Side-chain edits in a minibinder against a 4'-phosphopantetheinyl transferase domain

The binder covered a mostly hydrophobic stretch of β-sheet, with adjoining helices, on a 4'-phosphopantetheinyl transferase domain-containing protein from a hydrothermal vent metagenome. All structures and binding outcomes described here were computed, not measured.

Target sequence: MIQGLGIAVVDLPRFREVMDRRGERFLGRIFTKGEIEYCLTQRRPADHFGARYCAKLSYMKARGVFVPFKKIEVVRDAVGRPALKVLGYDETEVSVTMSHDGDIALAETLIITE

Starting binder sequence: NSFFAAMSEAEFKRVLADKTFKDLVQFPKLAAKEDDDAGDPEKRAKDRKALRKVAKKLVKDLKKDIAKGGMTKEQVLVLRATEKVAKAL

The two are predicted to dock like this:
Amino acid sequence: MIQGLGIAVVDLPRFREVMDRRGERFLGRIFTKGEIEYCLTQRRPADHFGARYCAKLSYMKARGVFVPFKKIEVVRDAVGRPALKVLGYDETEVSVTMSHDGDIALAETLIITE
Amino acid sequence: NSFFAAMSEAEFKRVLADKTFKDLVQFPKLAAKEDDDAGDPEKRAKDRKALRKVAKKLVKDLKKDIAKGGMTKEQVLVLRATEKVAKAL
Repeated sequence: MIQGLGIAVVDLPRFREVMDRRGERFLGRIFTKGEIEYCLTQRRPADHFGARYCAKLSYMKARGVFVPFKKIEVVRDAVGRPALKVLGYDETEVSVTMSHDGDIALAETLIITE
Repeated sequence: NSFFAAMSEAEFKRVLADKTFKDLVQFPKLAAKEDDDAGDPEKRAKDRKALRKVAKKLVKDLKKDIAKGGMTKEQVLVLRATEKVAKAL
């Protein structure tokens, strides 16, 4: 049974401009060390950062509450798919998808219970 | 905030037809099922076919609902982006 759904989008060029202007301090306020290390190894780091920002927003919308960004970590599972690790929340089946198409990142979060 | 937009379930239910919302929920469920079946090519192929069918319905229904109006600019942005992702399948 669905307990919540959230969808978020991010304008990647605008996100990149903010990243470039605000620098490491901006990234450190939103992303964990693990996320920063992963994204900086990618060919287009801003796209990966923007997608993760998007995933965190979609989770907050699915949950219906604000959660501090750094308490939500986008990780990869055993087959390399995105998953969310959220501090302070008990086991709830959470499904996240992330995608992008040139200028737009999109993320969907479903919270499902049996 | 000018670089992002987001919608919750309640917002979707308020602006989408019931069948559009149903397809919107089904779309990510089928995507997850396809990923869960990655080790079984026949099951994955069936999942992909079902996903593409729902994606086509979702695109059609989103276009119709957006055209009816009654949405904020932010809501239209989210739905147009969802439509674009579904079209890519």

In the starting model of the 89-residue binder, its only strand paired with the target's backbone at Ile7 and Val9, while its first, second and fourth helices lay against the sheet. Each design was made from, and compared with, the best so far, called the parent.

1. With Glu9 edited to Val and Lys84 to Tyr, binding was predicted to be disfavoured. In the parent, Glu9 in the first helix made a backbone hydrogen bond with the target's Leu5, and Lys84 in the fourth formed a salt bridge with the target's Asp101. Tyrosine cannot supply that charge, which may have mattered, but the variant could not be placed reliably on the target.

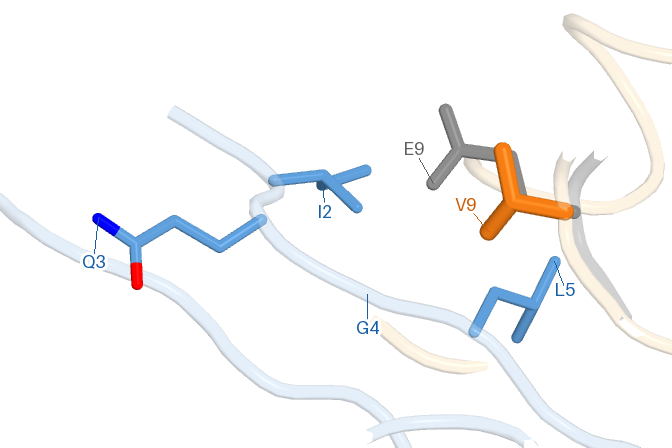
Glu9 to Val near the target's Ile2 and Leu5, with the old side chain gray, the new one orange and target residues blue. These views use one predicted model apiece and draw its polar contacts as dashes; the text counts only contacts that most of the models share.

2. The design combining Ala31 to Lys, Ala32 to Asn and Leu77 to Met was predicted to bind better, and became the parent. The old residues had made little or no steady contact. Lys31 and Asn32, in the second helix, now hydrogen-bonded to the target's Ser99 and Ser95 respectively, and Met77, in the fourth, rested on its Val9. Polar groups thus met hydroxyl-bearing residues and a greasy chain met a valine, though their separate contributions were unknown.

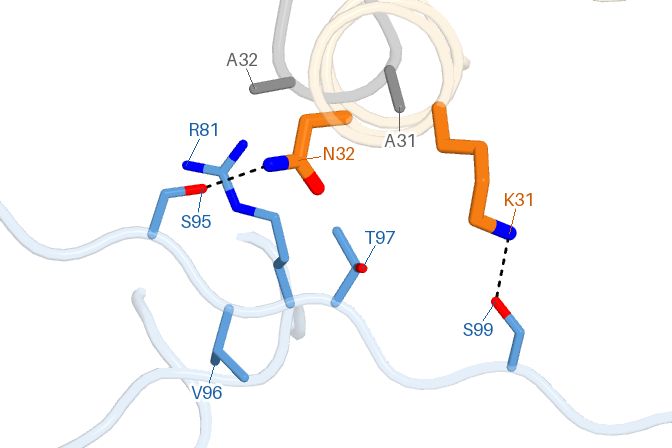
Ala31 to Lys and Ala32 to Asn, with the target's Ser95, Thr97 and Ser99.

3. When Val25 to Ile, Lys29 to Met and Asn32 to Gln were introduced, the modelled complex was much weaker. In the parent's second helix, Val25 and Lys29 touched the target's Ile2, Lys29 also reached its Leu110, and Asn32 bonded to its Ser95. The longer glutamine may have misplaced the amide, but no dependable structure emerged to test this.

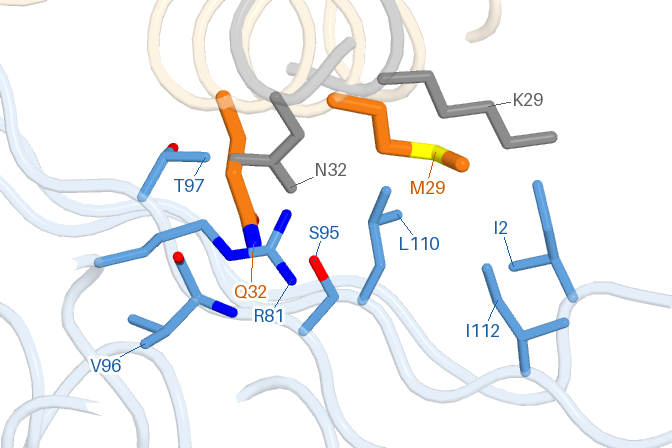
Lys29 to Met and Asn32 to Gln, with the target's Ile2, Ser95 and Leu110.

4. Phe3 to Asn with Ala6 to Ser was judged strongly destabilizing for predicted binding. Phe3, in the loop before the strand, had nestled among the target's Arg14, Phe15, Val18 and Tyr53, and Ala6, on the strand, against its Ala8 and Lys61. Both edits put polar groups into close packing, a plausible reason why the binder no longer had a well-defined position.

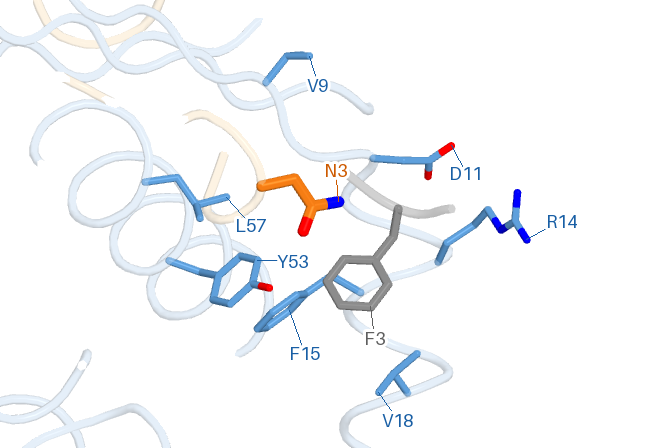
Phe3 to Asn among the target's Arg14, Phe15, Val18 and Tyr53.

5. The computed effect of Phe4 to Glu and Lys84 to Phe was a large reduction in binding, leaving no trustworthy arrangement. Phe4, on the strand, had covered the target's Tyr53 and Leu57, a nonpolar patch where a carboxylate would probably be costly to bury. As in design 1, an aromatic ring also displaced the lysine beside the target's Asp101.

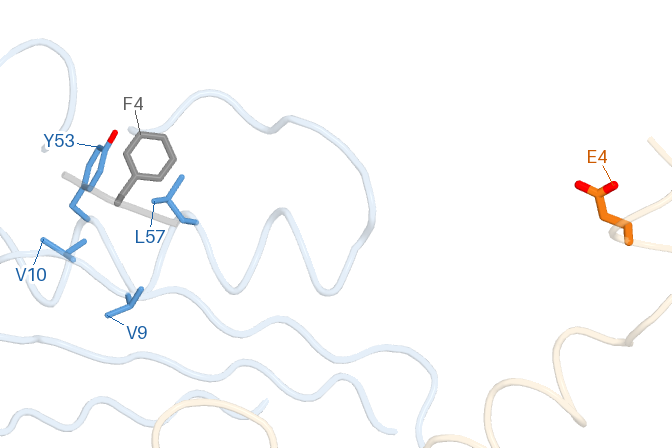
Phe4 to Glu beside the target's Tyr53 and Leu57.

6. Under the edits Glu9 to Leu, Phe12 to Trp and Ala81 to Val, the interaction was expected to be heavily disfavoured. Phe12, in the first helix, had sat on the target's Leu5 and Ile7, and Ala81, in the fourth, on its Val9 and Ile104. Larger side chains may have crowded these sites, and Leu9 removed a charge beside the target's Leu5, but the model was too uncertain to distinguish these effects.

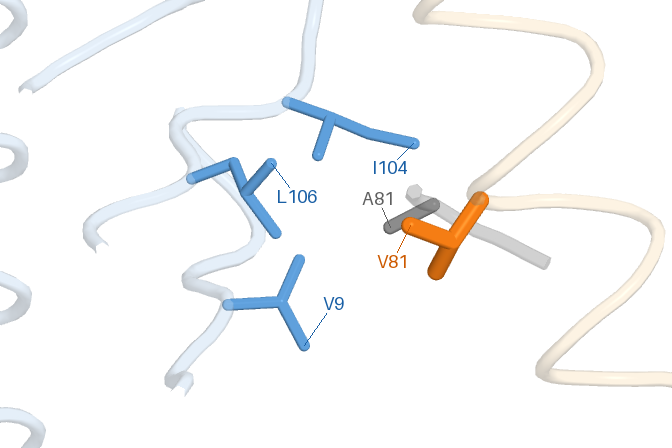
Ala81 to Val, with the target's Val9, Ile104 and Leu106.

7. According to the prediction, the design with Phe3 to Lys and Ala5 to Val bound far worse, without a settled position. Ala5 had paired with the target's Val9 through its backbone, which valine could also do. Suspicion therefore fell more on the loss of the Phe3 ring from its pocket, although neither edit was tested alone.

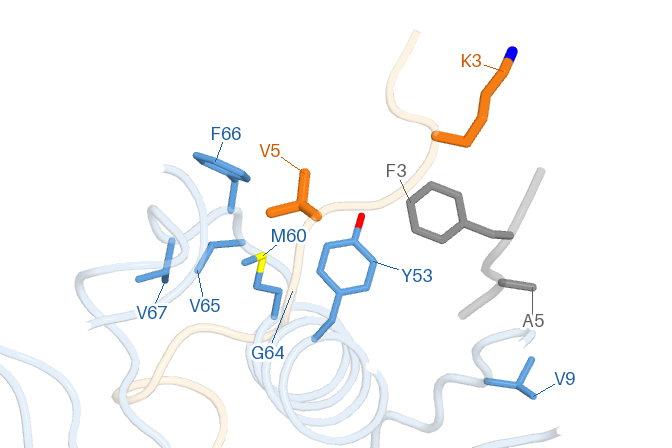
Phe3 to Lys and Ala5 to Val, with target residues including Val9 and Tyr53.

8. Once Ala5 to Phe, Val25 to Leu and Met77 to Phe were made, the predicted complex was far weaker. Ala5 and Met77 had both met the target's Val9, and Val25 its Ile2. Two rigid rings near one valine may have obstructed the strand pairing, though no credible model was available to confirm it.

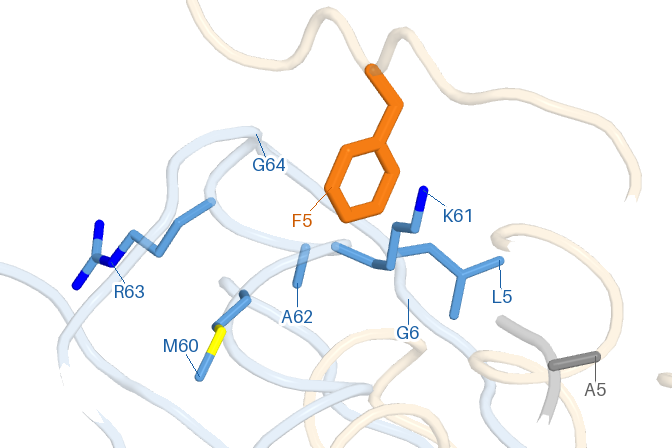
Ala5 to Phe, with the target's Leu5, Gly6 and Lys61.

9. Ser2 to Glu with Phe3 to Asn was rated severely destabilizing for modelled binding, and its placement was unresolved. Ser2, in the opening loop, had only grazed the target's Arg14. Glutamate might have complemented that arginine, but the result again suggested that the pocket beside it needed the hydrophobic bulk of Phe3.

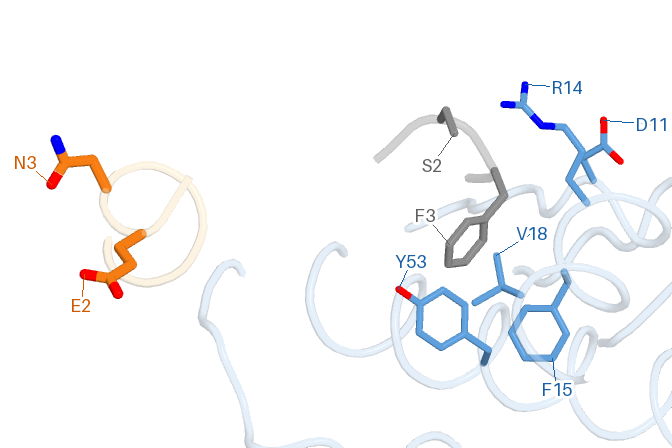
Ser2 to Glu and Phe3 to Asn, with the target's Arg14, Phe15 and Tyr53.

10. The effect of Ala6 to Gln and Phe21 to Gln was a steep fall in predicted binding, with no reliable structure. Ala6 had fitted against the target's Ala8 and Lys61, and Phe21, in the second helix, against its Leu5. As with serine earlier, a larger, polar residue at position 6 may have fitted poorly, while the other edit removed nonpolar packing.

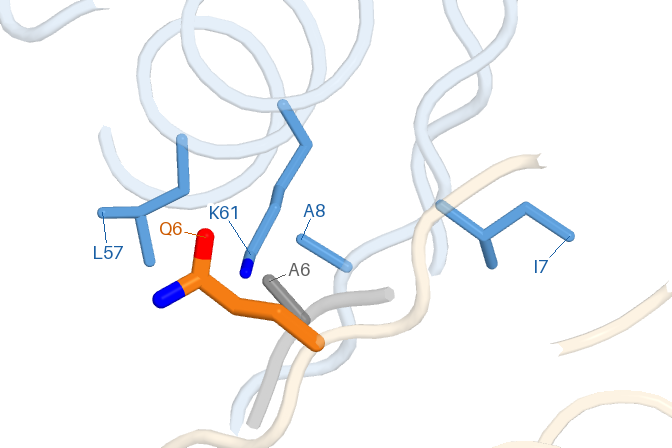
Ala6 to Gln, with the target's Ala8, Leu57 and Lys61.

11. With Asn1 edited to Ser and Asp36 to Glu, binding was computed to be strongly disfavoured, and the binder's position became uncertain. The terminal Asn1 had no steady contact, while Asp36, in the second helix, formed a salt bridge with the target's Arg81. Glutamate retained the charge, so the contacts did not explain so large a loss.

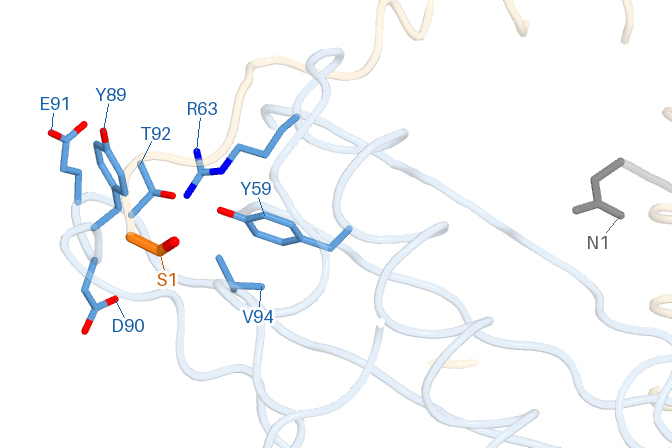
Asn1 to Ser, with the target's Tyr59, Arg63 and Glu91.

12. The design carrying Glu9 to Lys and Pro28 to Val was predicted to bind far better, and became the parent. Lys9 kept both contacts with the target's Leu5 and added a hydrogen bond to the backbone of its Ile2, which a side-chain amine can donate and Val or Leu cannot. Val28 retained proline's contacts with the target's Glu108 and Leu110 and also reached its Leu5. Removing proline may have relaxed the second helix, since the binder's Lys31 now lay against the target's Thr97 and formed a salt bridge with its Glu108. These gains, which belonged to the pair, came as the binder's Phe21 and Lys29 left the target's Leu5 and Leu110 respectively.

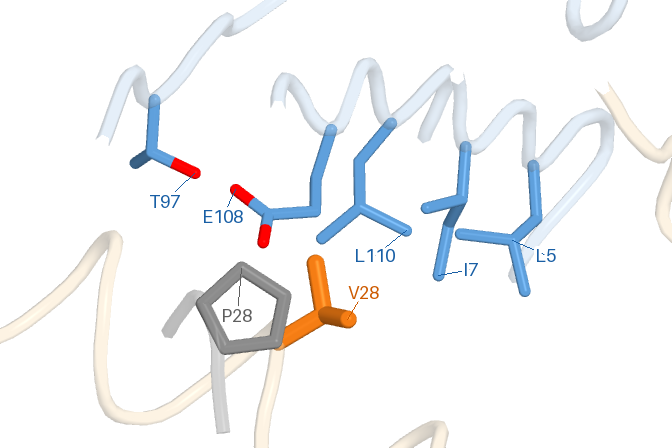
Pro28 to Val, with the target's Leu5, Glu108 and Leu110.

13. When Ala6 to Gln, Ser8 to Ala and Leu24 to Ile were introduced, the computed complex was much weaker and poorly defined. Ala6 and Ser8 on the strand had both touched the target's Lys61, and Leu24 in the second helix its Ile7. The recurrence of Gln6 again suggested limited room there, although the other edits could have contributed.

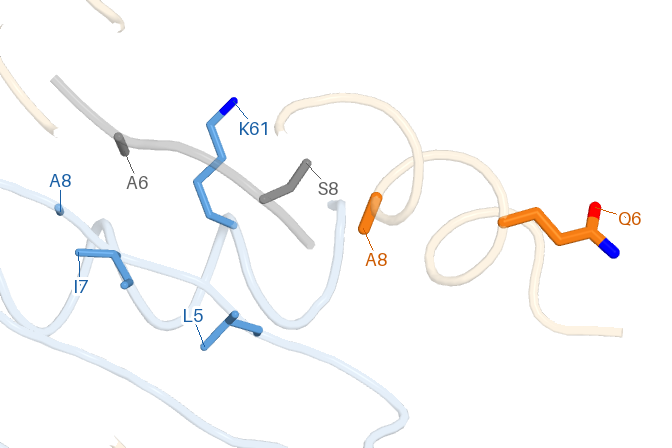
Ala6 to Gln and Ser8 to Ala, with the target's Ala8 and Lys61.

14. Val25 to Gln with Asn32 to Ile was judged stabilizing for predicted binding, and this design became the parent. Gln25 stayed against the target's Ile2. Ile32 gave up the hydrogen bond to the target's Ser95 but packed across its Ser95, Thr97 and Leu110, while the binder's Asp35 gained a hydrogen bond to that threonine. Broader nonpolar coverage apparently outweighed the lost bond, though Gln25 may have shared the credit.

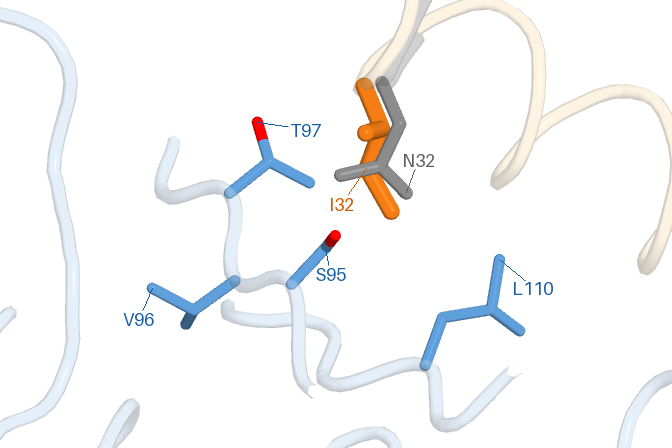
Asn32 to Ile over the target's Ser95, Thr97 and Leu110.

15. The predicted effect of Asp36 to Gln and Glu42 to Lys was roughly neutral, and the parent was kept. Gln36 exchanged the salt bridge with the target's Arg81 for a hydrogen bond from its own backbone, suggesting that the charge was dispensable. Position 42, in the third helix, made no steady contact in either form.

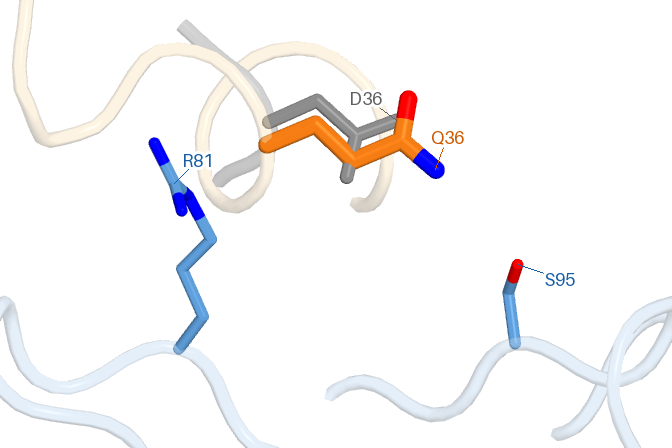
Asp36 to Gln, with the target's Arg81 and Ser95.

16. Under Lys29 to Ala and Thr82 to Ile, the modelled interaction was essentially unaffected, and the parent was kept. Ala29 lost the contact with the target's Ile2 and merely brushed its Leu110. Ile82, in the fourth helix, lay against the target's Ile7 and Leu106, which threonine had scarcely reached. The loss and gain may have cancelled, or both may have been minor.

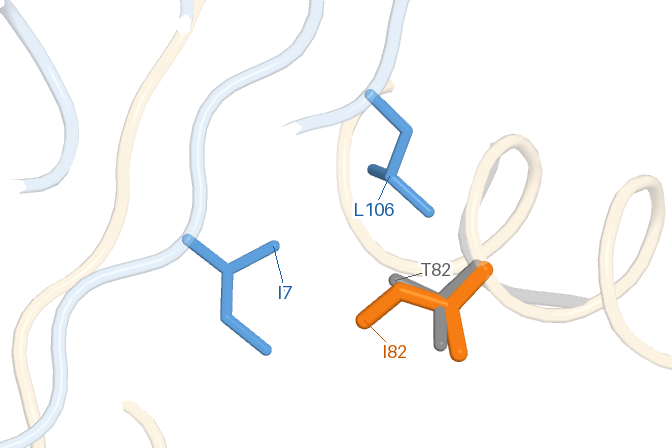
Thr82 to Ile, with the target's Ile7 and Leu106.

Design 14 was the best overall, with a confidently modelled interface and far better predicted binding than the start. It carried Glu9 to Lys, Val25 to Gln, Pro28 to Val, Ala31 to Lys, Ala32 to Ile and Leu77 to Met.

Final binder sequence: NSFFAAMSKAEFKRVLADKTFKDLQQFVKLKIKEDDDAGDPEKRAKDRKALRKVAKKLVKDLKKDIAKGGMTKEQVMVLRATEKVAKAL

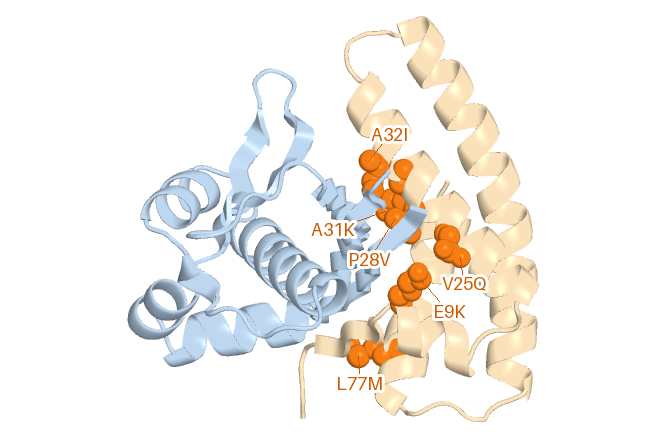
The final complex, with the target pale blue, the binder pale orange and side chains that differ from the start as orange spheres.

The predictions favoured a binder that paired its backbone with the target's strand from Leu5 to Asp11, with phenylalanines at binder positions 3 and 4 against the target's helices and small alanines at 5 and 6. Over the sheet, they favoured nonpolar residues at binder positions 12, 24, 28, 32, 77 and 81, covering the target's Leu5, Ile7, Val9 and Leu110. Lysines suited binder position 9, reaching the backbone of the target's Ile2, and position 31, reaching its Ser99 and Glu108.

Predicted binding fell in designs with polar residues at binder positions 3, 4 or 6, added bulk at 5, 12 or 81, or an aromatic ring at 77 or 84. Because every edit came in combination, these were cautions rather than isolated effects, best supported for Phe3 and Ala6.